# Redesigning a nanobody against a Listeria LytTR-type protein

The target is the HTH LytTR-type domain-containing protein from Listeria weihenstephanensis.

Target sequence: MILLREEPQAKIPIYIHEQDTELRNNMVAYIENFIETEQLEMRVVLATGDPVDLLETVRKKNRPGICILDSTYKHFLELANAIKMDYPRGFIMYTASPLELEALRGKVTNYIMKYDYRKIASWLIECFQKSKKVKKYLAIADGSKFRYEALKDILYITAALEPRRLLLSSRNRHIEFYGRLKEIEPQLNDHFIKISRSVIVNQDYIKSVDASKGIINLTNGEQLNIPKSL

Starting nanobody, numbered sequentially along the chain: QVQLVESGGGLVQAGGSLRLSCAASGSIFGIIMRGWYRQAPGKQRELVAAINNGGNTDYADSVKGRFTISRDNAKNTVYLQMNSLKPGDTAVYYCNLFGVRRRELVDYWGQGTQVTVSS

All structures and binding changes here are computed predictions, not measurements.

## Trial 1: Positions 30 and 58

The binder's glycine 30 goes to serine and aspartate 58 to asparagine, and the modelled interface improves. The starting nanobody cannot be placed reliably on the target, but this variant can. Asn58 in CDR2 rests against target Met85, while Ser30 in CDR1 makes no lasting contact. Neither replacement can be credited alone, and both enter the reference, the best design so far.

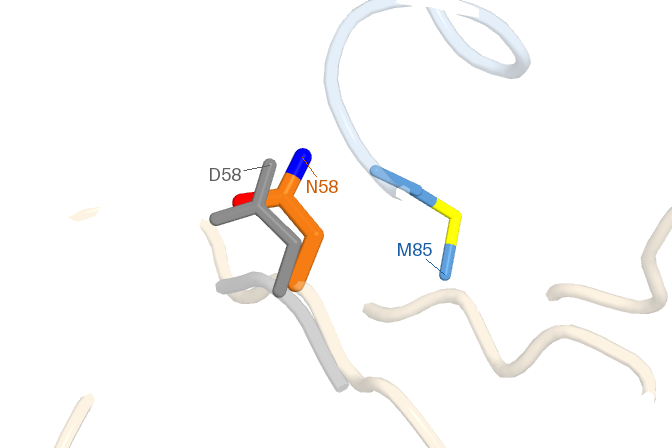
Aspartate 58 to asparagine beside target Met85, with the old side chain gray, the new one orange and the target's residues blue. Each close-up shows one of several predicted models, with close polar atoms joined by dashes; the text goes by what most predictions agree on, which may be fewer bonds.

## Trial 2: Position 33

Changing methionine 33 to phenylalanine greatly improves the modelled interface. Met33 in CDR1 lies against target Asn81 and Met85, and the ring keeps both while also reaching Glu78 and Ala82. Its broad, nonpolar face probably covers this helix better. Elsewhere, binder Asn58 gains a hydrogen bond to target Asn81, while binder Phe98 and Leu105 lose contact with target Leu79. Phe33 joins the reference.

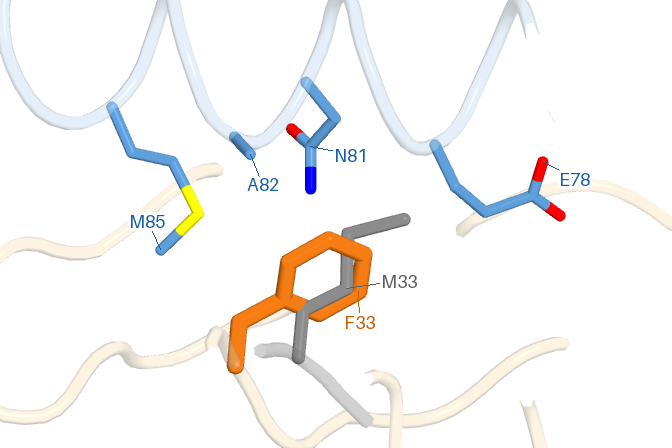
Methionine 33 to phenylalanine, with target Glu78, Asn81, Ala82 and Met85.

## Trial 3: Position 51

With isoleucine 51 to leucine, the modelled interface deteriorates. Either side chain only grazes target Met85, so the contacts do not explain the loss. The reference keeps Ile51.

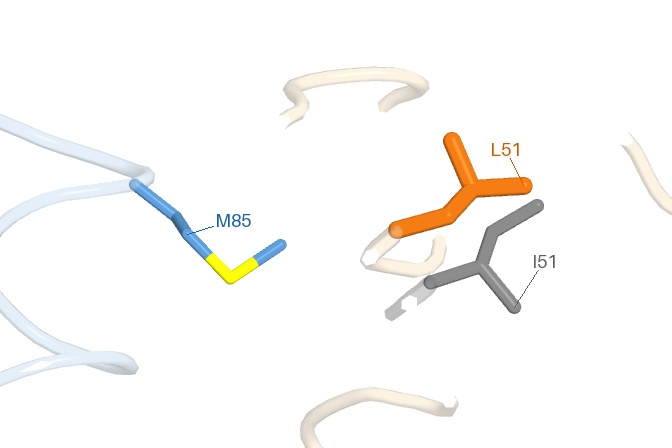
Isoleucine 51 to leucine, near target Met85.

## Trial 4: Positions 52 and 104

This trial pairs asparagine 52 to leucine with glutamate 104 to aspartate. The modelled interface deteriorates sharply, and the binder's placement becomes uncertain. In the reference, Asn52 sits against target Met85 and hydrogen-bonds to target Asp86, whereas binder Glu104 only brushes target Val52. Leucine's side chain cannot form that bond, a plausible cause, though the replacements are not tested separately. Both are dropped.

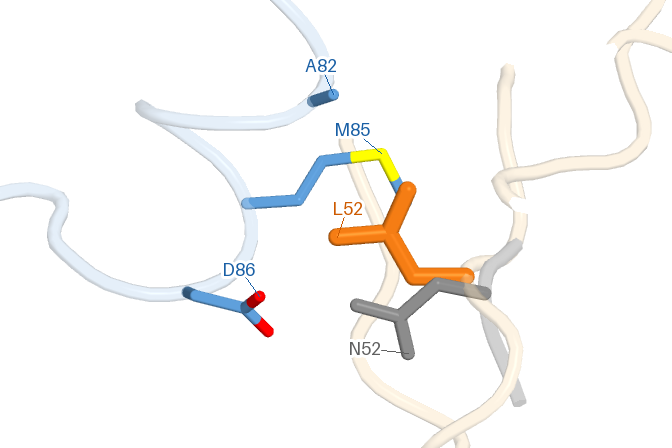
Asparagine 52 to leucine, laid onto the reference pose, with target Ala82, Met85 and Asp86.

## Trial 5: Position 98

A large deterioration of the modelled interface follows phenylalanine 98 to tyrosine. Phe98 in CDR3 nestles against target His75 and Glu78, while the variant has no dependable binding geometry. Tyrosine adds only a hydroxyl, which suggests that this site tolerates extra length or polarity poorly. Phe98 stays.

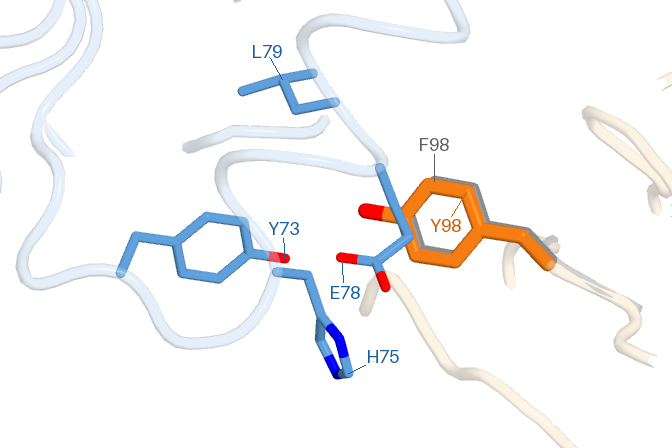
Phenylalanine 98 to tyrosine, among target Tyr73, His75, Glu78 and Leu79.

## Trial 6: Positions 103 and 107

Arginine 103 to phenylalanine comes with aspartate 107 to tyrosine, and the modelled interface deteriorates severely. No reliable complex is predicted. In the reference, Arg103 forms salt bridges with target Asp50 and Glu56 and leans on Val52. Binder Asp107 touches target His75 and lies near the like-charged Glu78. Losing the salt bridges may outweigh any relief of repulsion, or tyrosine may be too bulky. Neither replacement is kept.

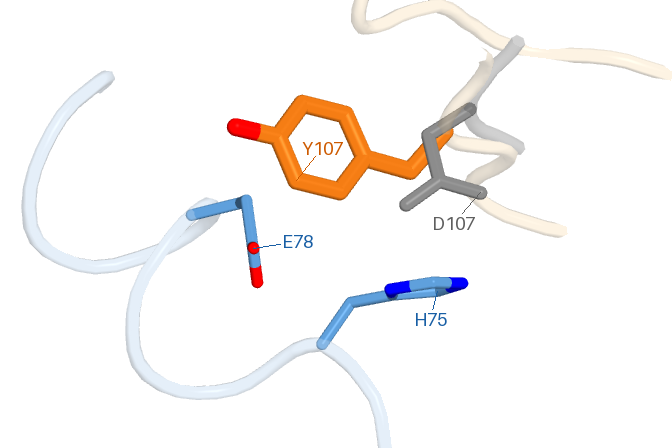
Aspartate 107 to tyrosine, with target His75 and Glu78.

## Trial 7: Position 107

The replacement is aspartate 107 to serine, and the modelled interface improves. Serine keeps the contact with target His75 and now also touches and hydrogen-bonds to Glu78. Exchanging a repelling carboxylate for a small hydrogen-bond donor is the likely benefit.

Other contacts shift as well. Binder Tyr37 takes over from Asn58 in hydrogen-bonding to target Asn81, which binder Leu47 now touches. Binder Phe98 trades target His75 for Leu79, and binder Asn56 loses its bond to the backbone of target Met85. Ser107 is carried forward.

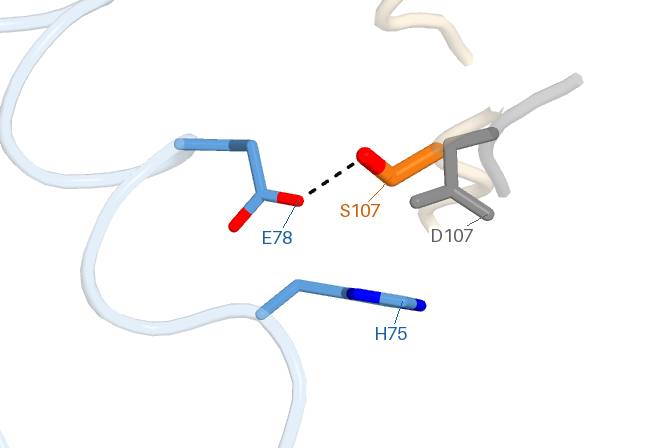
Aspartate 107 to serine, with target His75 and Glu78.

## Trial 8: Positions 98 and 105

Combining phenylalanine 98 to tyrosine with leucine 105 to serine makes the modelled interface deteriorate markedly. Tyr98 retains the ring's contacts with target Glu78, Leu79 and Ala82, and both new residues hydrogen-bond to target Tyr73. However, the packing of Leu105 against target Pro51, Val52 and Tyr73 disappears. The new bonds seem a poor exchange for nonpolar contact, and Tyr98 was already unfavorable alone. The reference stands.

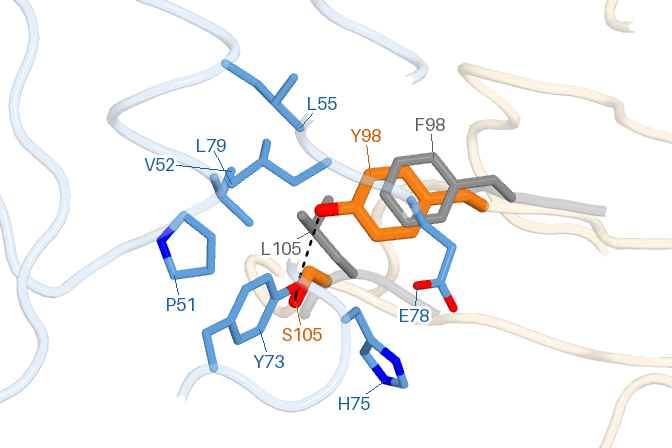
Phenylalanine 98 to tyrosine and leucine 105 to serine, with target residues including Pro51, Val52, Tyr73, Glu78 and Leu79.

## Trial 9: Positions 50 and 106

After alanine 50 to serine and valine 106 to phenylalanine, the modelled interface deteriorates. Residue 50 still lies against target Met85, and residue 106 still only skims target His75. These unchanged contacts offer no explanation, and both replacements are discarded.

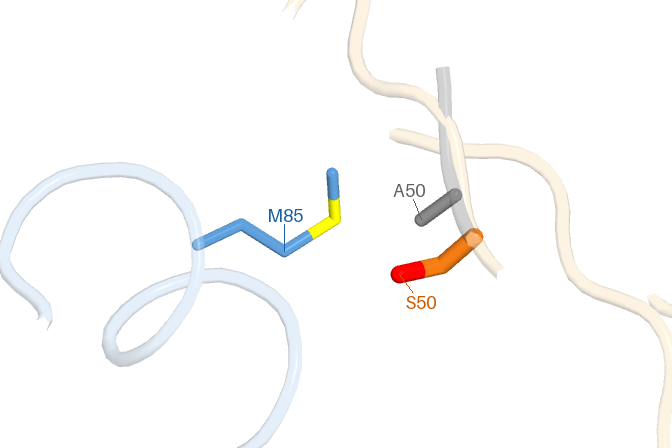
Alanine 50 to serine, beside target Met85.

## Trial 10: Positions 51 and 105

Isoleucine 51 to leucine returns alongside leucine 105 to arginine. The modelled interface deteriorates steeply, leaving no trustworthy placement. Arginine brings a long, charged side chain to where Leu105 meets target Pro51, Val52 and Tyr73, probably a mismatch for that largely nonpolar patch. Leu51, at the fringe of target Met85, was unfavorable alone and may contribute. The reference is unchanged.

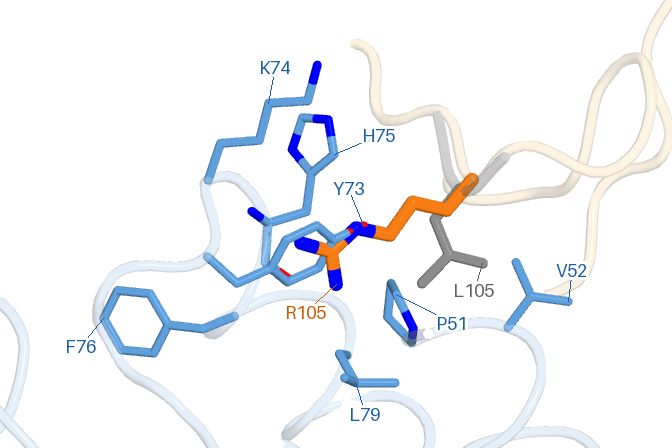
Leucine 105 to arginine, laid onto the reference pose, with target residues including Pro51, Val52 and Tyr73.

## Trial 11: Positions 52 and 98

With asparagine 52 to lysine and phenylalanine 98 to glycine, the modelled interface deteriorates heavily. The binder no longer settles into a clear position. Glycine removes the ring that covers target Glu78, Leu79 and Ala82. Lysine could in principle pair with target Asp86, but may be too long to replace the hydrogen bond from Asn52. Either change could be responsible, and neither is retained.

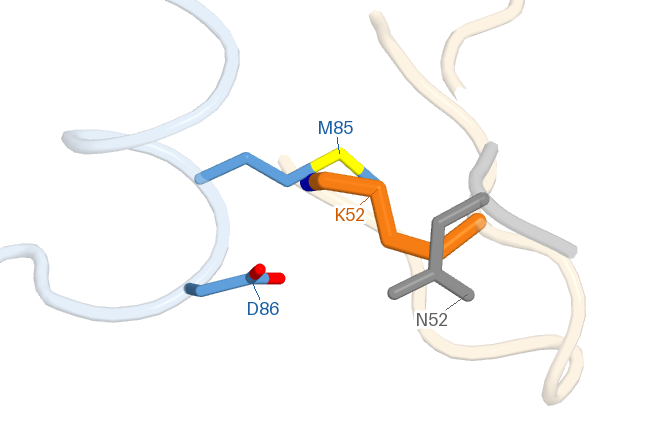
Asparagine 52 to lysine, laid onto the reference pose, with target Met85 and Asp86.

## Trial 12: Positions 57 and 58

Threonine 57 to proline and asparagine 58 to aspartate leave the modelled interface essentially unchanged. Residue 57 remains marginal to target Met85, and residue 58 rests against it as before. Restoring the starting aspartate suggests that Asn58 is not essential, at least beside proline. The reference keeps Thr57 and Asn58.

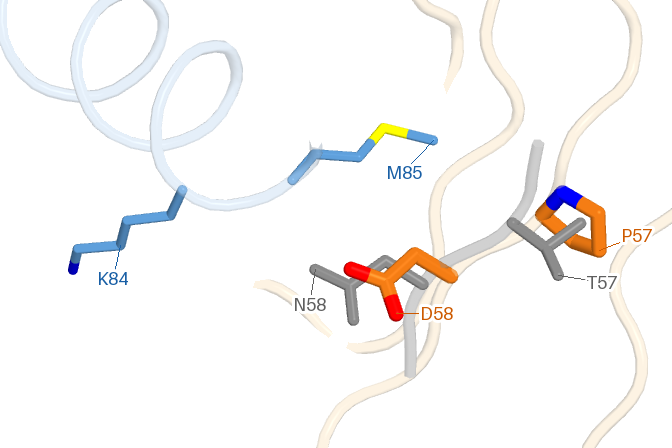
Threonine 57 to proline and asparagine 58 to aspartate, with target Lys84 and Met85.

## Trial 13: Position 33

On changing phenylalanine 33 to glutamate, the modelled interface deteriorates greatly. Glutamate still touches target Asn81 and makes a hydrogen bond to the backbone of Ala82, but loses the ring's packing against Ala82 and Met85. A charged group is probably costly to bury over these nonpolar side chains. Phe33 remains.

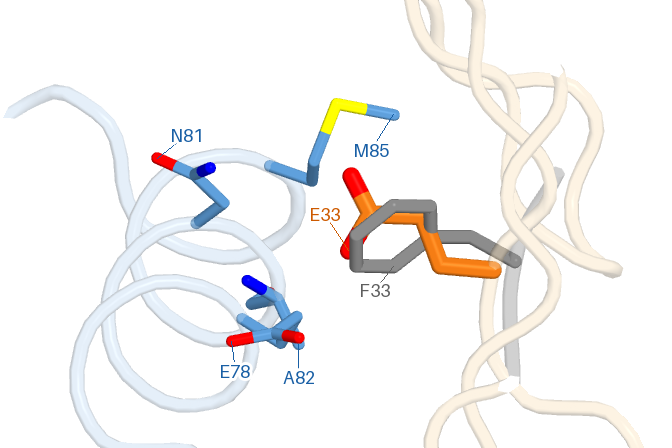
Phenylalanine 33 to glutamate, with target Glu78, Asn81, Ala82 and Met85.

## Trial 14: Position 98

Phenylalanine 98 to histidine causes a severe deterioration of the modelled interface. Where Phe98 fits against target Glu78, Leu79 and Ala82, the variant cannot be positioned with confidence. Histidine is smaller than phenylalanine and tyrosine is larger, yet both fare badly, which points to their shared polarity as the likelier problem. The reference retains Phe98.

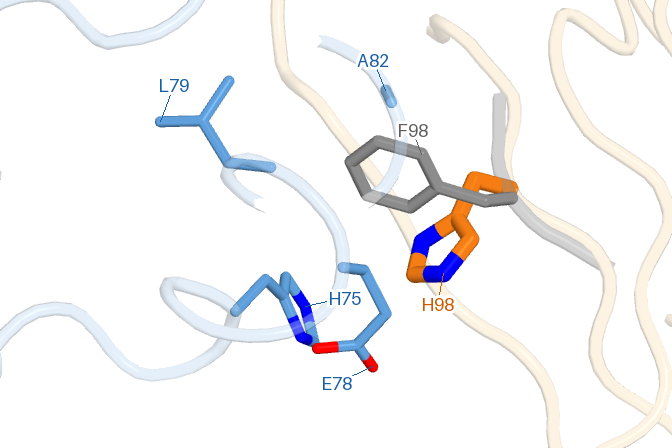
Phenylalanine 98 to histidine, laid onto the reference pose, with target His75, Glu78, Leu79 and Ala82.

## Trial 15: Position 33

With phenylalanine 33 to leucine, the modelled interface holds about level. Leucine covers the same target residues, Asn81, Ala82 and Met85, although binder Ala50 loses its contact with Met85. Aromaticity therefore appears unnecessary here. Since methionine did much worse in an earlier background, shape probably matters as well as hydrophobicity. Phe33 stays in the reference.

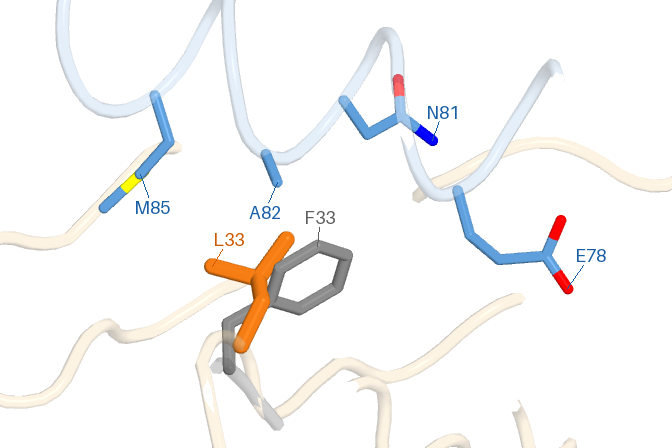
Phenylalanine 33 to leucine, with target Glu78, Asn81, Ala82 and Met85.

## Trial 16: Positions 32 and 52

The replacements are isoleucine 32 to leucine and asparagine 52 to phenylalanine, and the modelled interface deteriorates sharply. Residue 32 keeps its contact with target Leu55. Phe52 lies against target Ala82 and Met85 but gives up the hydrogen bond to Asp86. Elsewhere, binder Phe98 trades target Ala82 for His75, binder Leu105 gains target Leu79, and binder Ala50 loses target Met85.

The missing bond is a plausible cause and fits the other trials at position 52, although each includes a second replacement. The reference stays as it is.

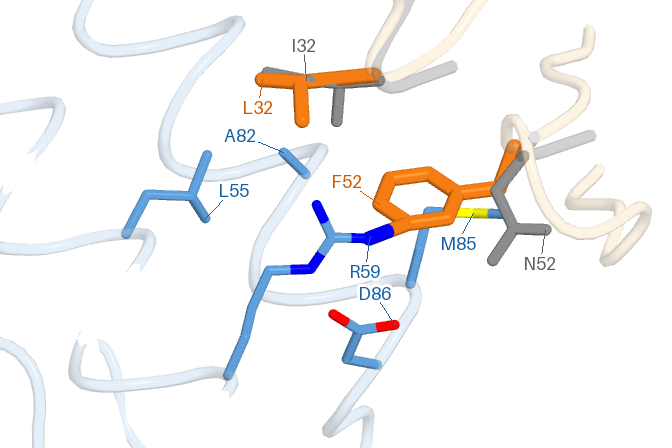
Isoleucine 32 to leucine and asparagine 52 to phenylalanine, with target Leu55, Arg59, Ala82, Met85 and Asp86.

## Trial 17: Positions 29 and 102

When phenylalanine 29 goes to serine and arginine 102 to asparagine, the modelled interface improves. Neither position contacts the target consistently before or after, so the effect is presumably indirect, perhaps through loop shape.

Binder Asn56 regains its hydrogen bond to the backbone of target Met85. Binder Asn58 leaves that methionine and replaces binder Tyr37 in bonding to target Asn81, while binder Phe98 exchanges target Ala82 for His75. Both replacements enter the reference, their separate contributions unknown.

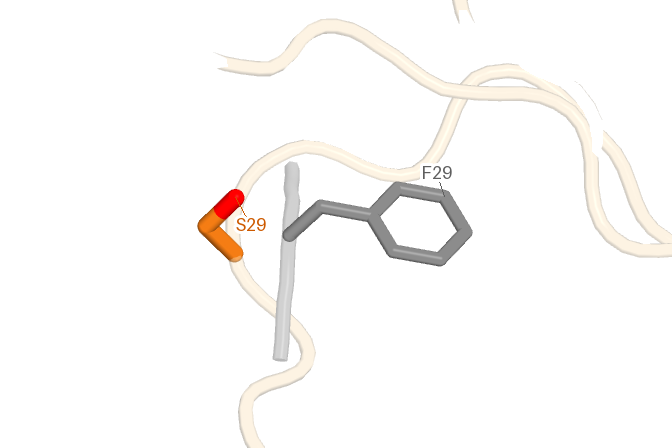
Phenylalanine 29 to serine, with no target residue close enough to be drawn.

## The resulting design

The design from trial 17 is the best overall, with a confidently predicted interface that is greatly improved over the start. It carries phenylalanine 29 to serine, glycine 30 to serine, methionine 33 to phenylalanine, aspartate 58 to asparagine, arginine 102 to asparagine and aspartate 107 to serine.

Final sequence: QVQLVESGGGLVQAGGSLRLSCAASGSISSIIFRGWYRQAPGKQRELVAAINNGGNTNYADSVKGRFTISRDNAKNTVYLQMNSLKPGDTAVYYCNLFGVRNRELVSYWGQGTQVTVSS

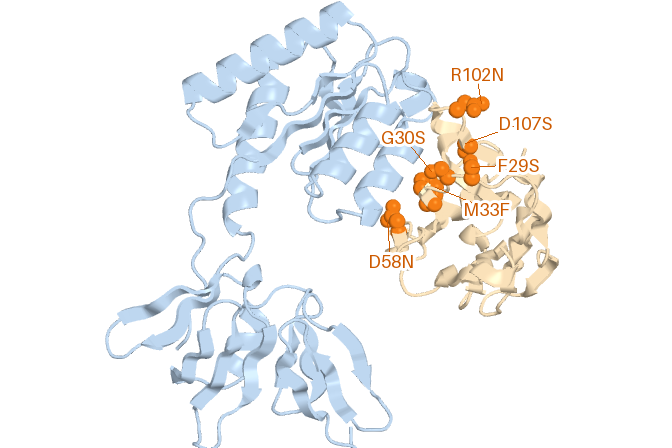
The whole final complex, with the target pale blue, the binder pale orange and side chains that differ from the start as orange spheres.

## What the predictions favor

The predictions favor nonpolar side chains over the target's helical surface. Binder position 33 suits phenylalanine or leucine against target Asn81, Ala82 and Met85. Position 98 prefers phenylalanine against target His75, Glu78 and Leu79. Leucine appears best at 105, over target Pro51, Val52 and Tyr73, though that evidence comes from paired replacements. Binder Ile32, Ala50 and framework Gln44 add contacts with target Leu55, Met85 and Lys107, respectively.

Around this core, the predictions favor polar partners for the target's acidic residues. Serine is preferred to aspartate at binder position 107, near target Glu78. Paired trials also support keeping Asn52 for its hydrogen bond to target Asp86, and Arg103 for its salt bridge to target Glu56. Binder Asn56 and Asn58 supply further hydrogen bonds, although these come and go between designs.

The clearest things to avoid in the binder are a negative charge at 33 or 107, a polar ring at 98, and leucine at 51. An added hydrogen bond is not expected to help if it costs the nonpolar packing at 33 or 105.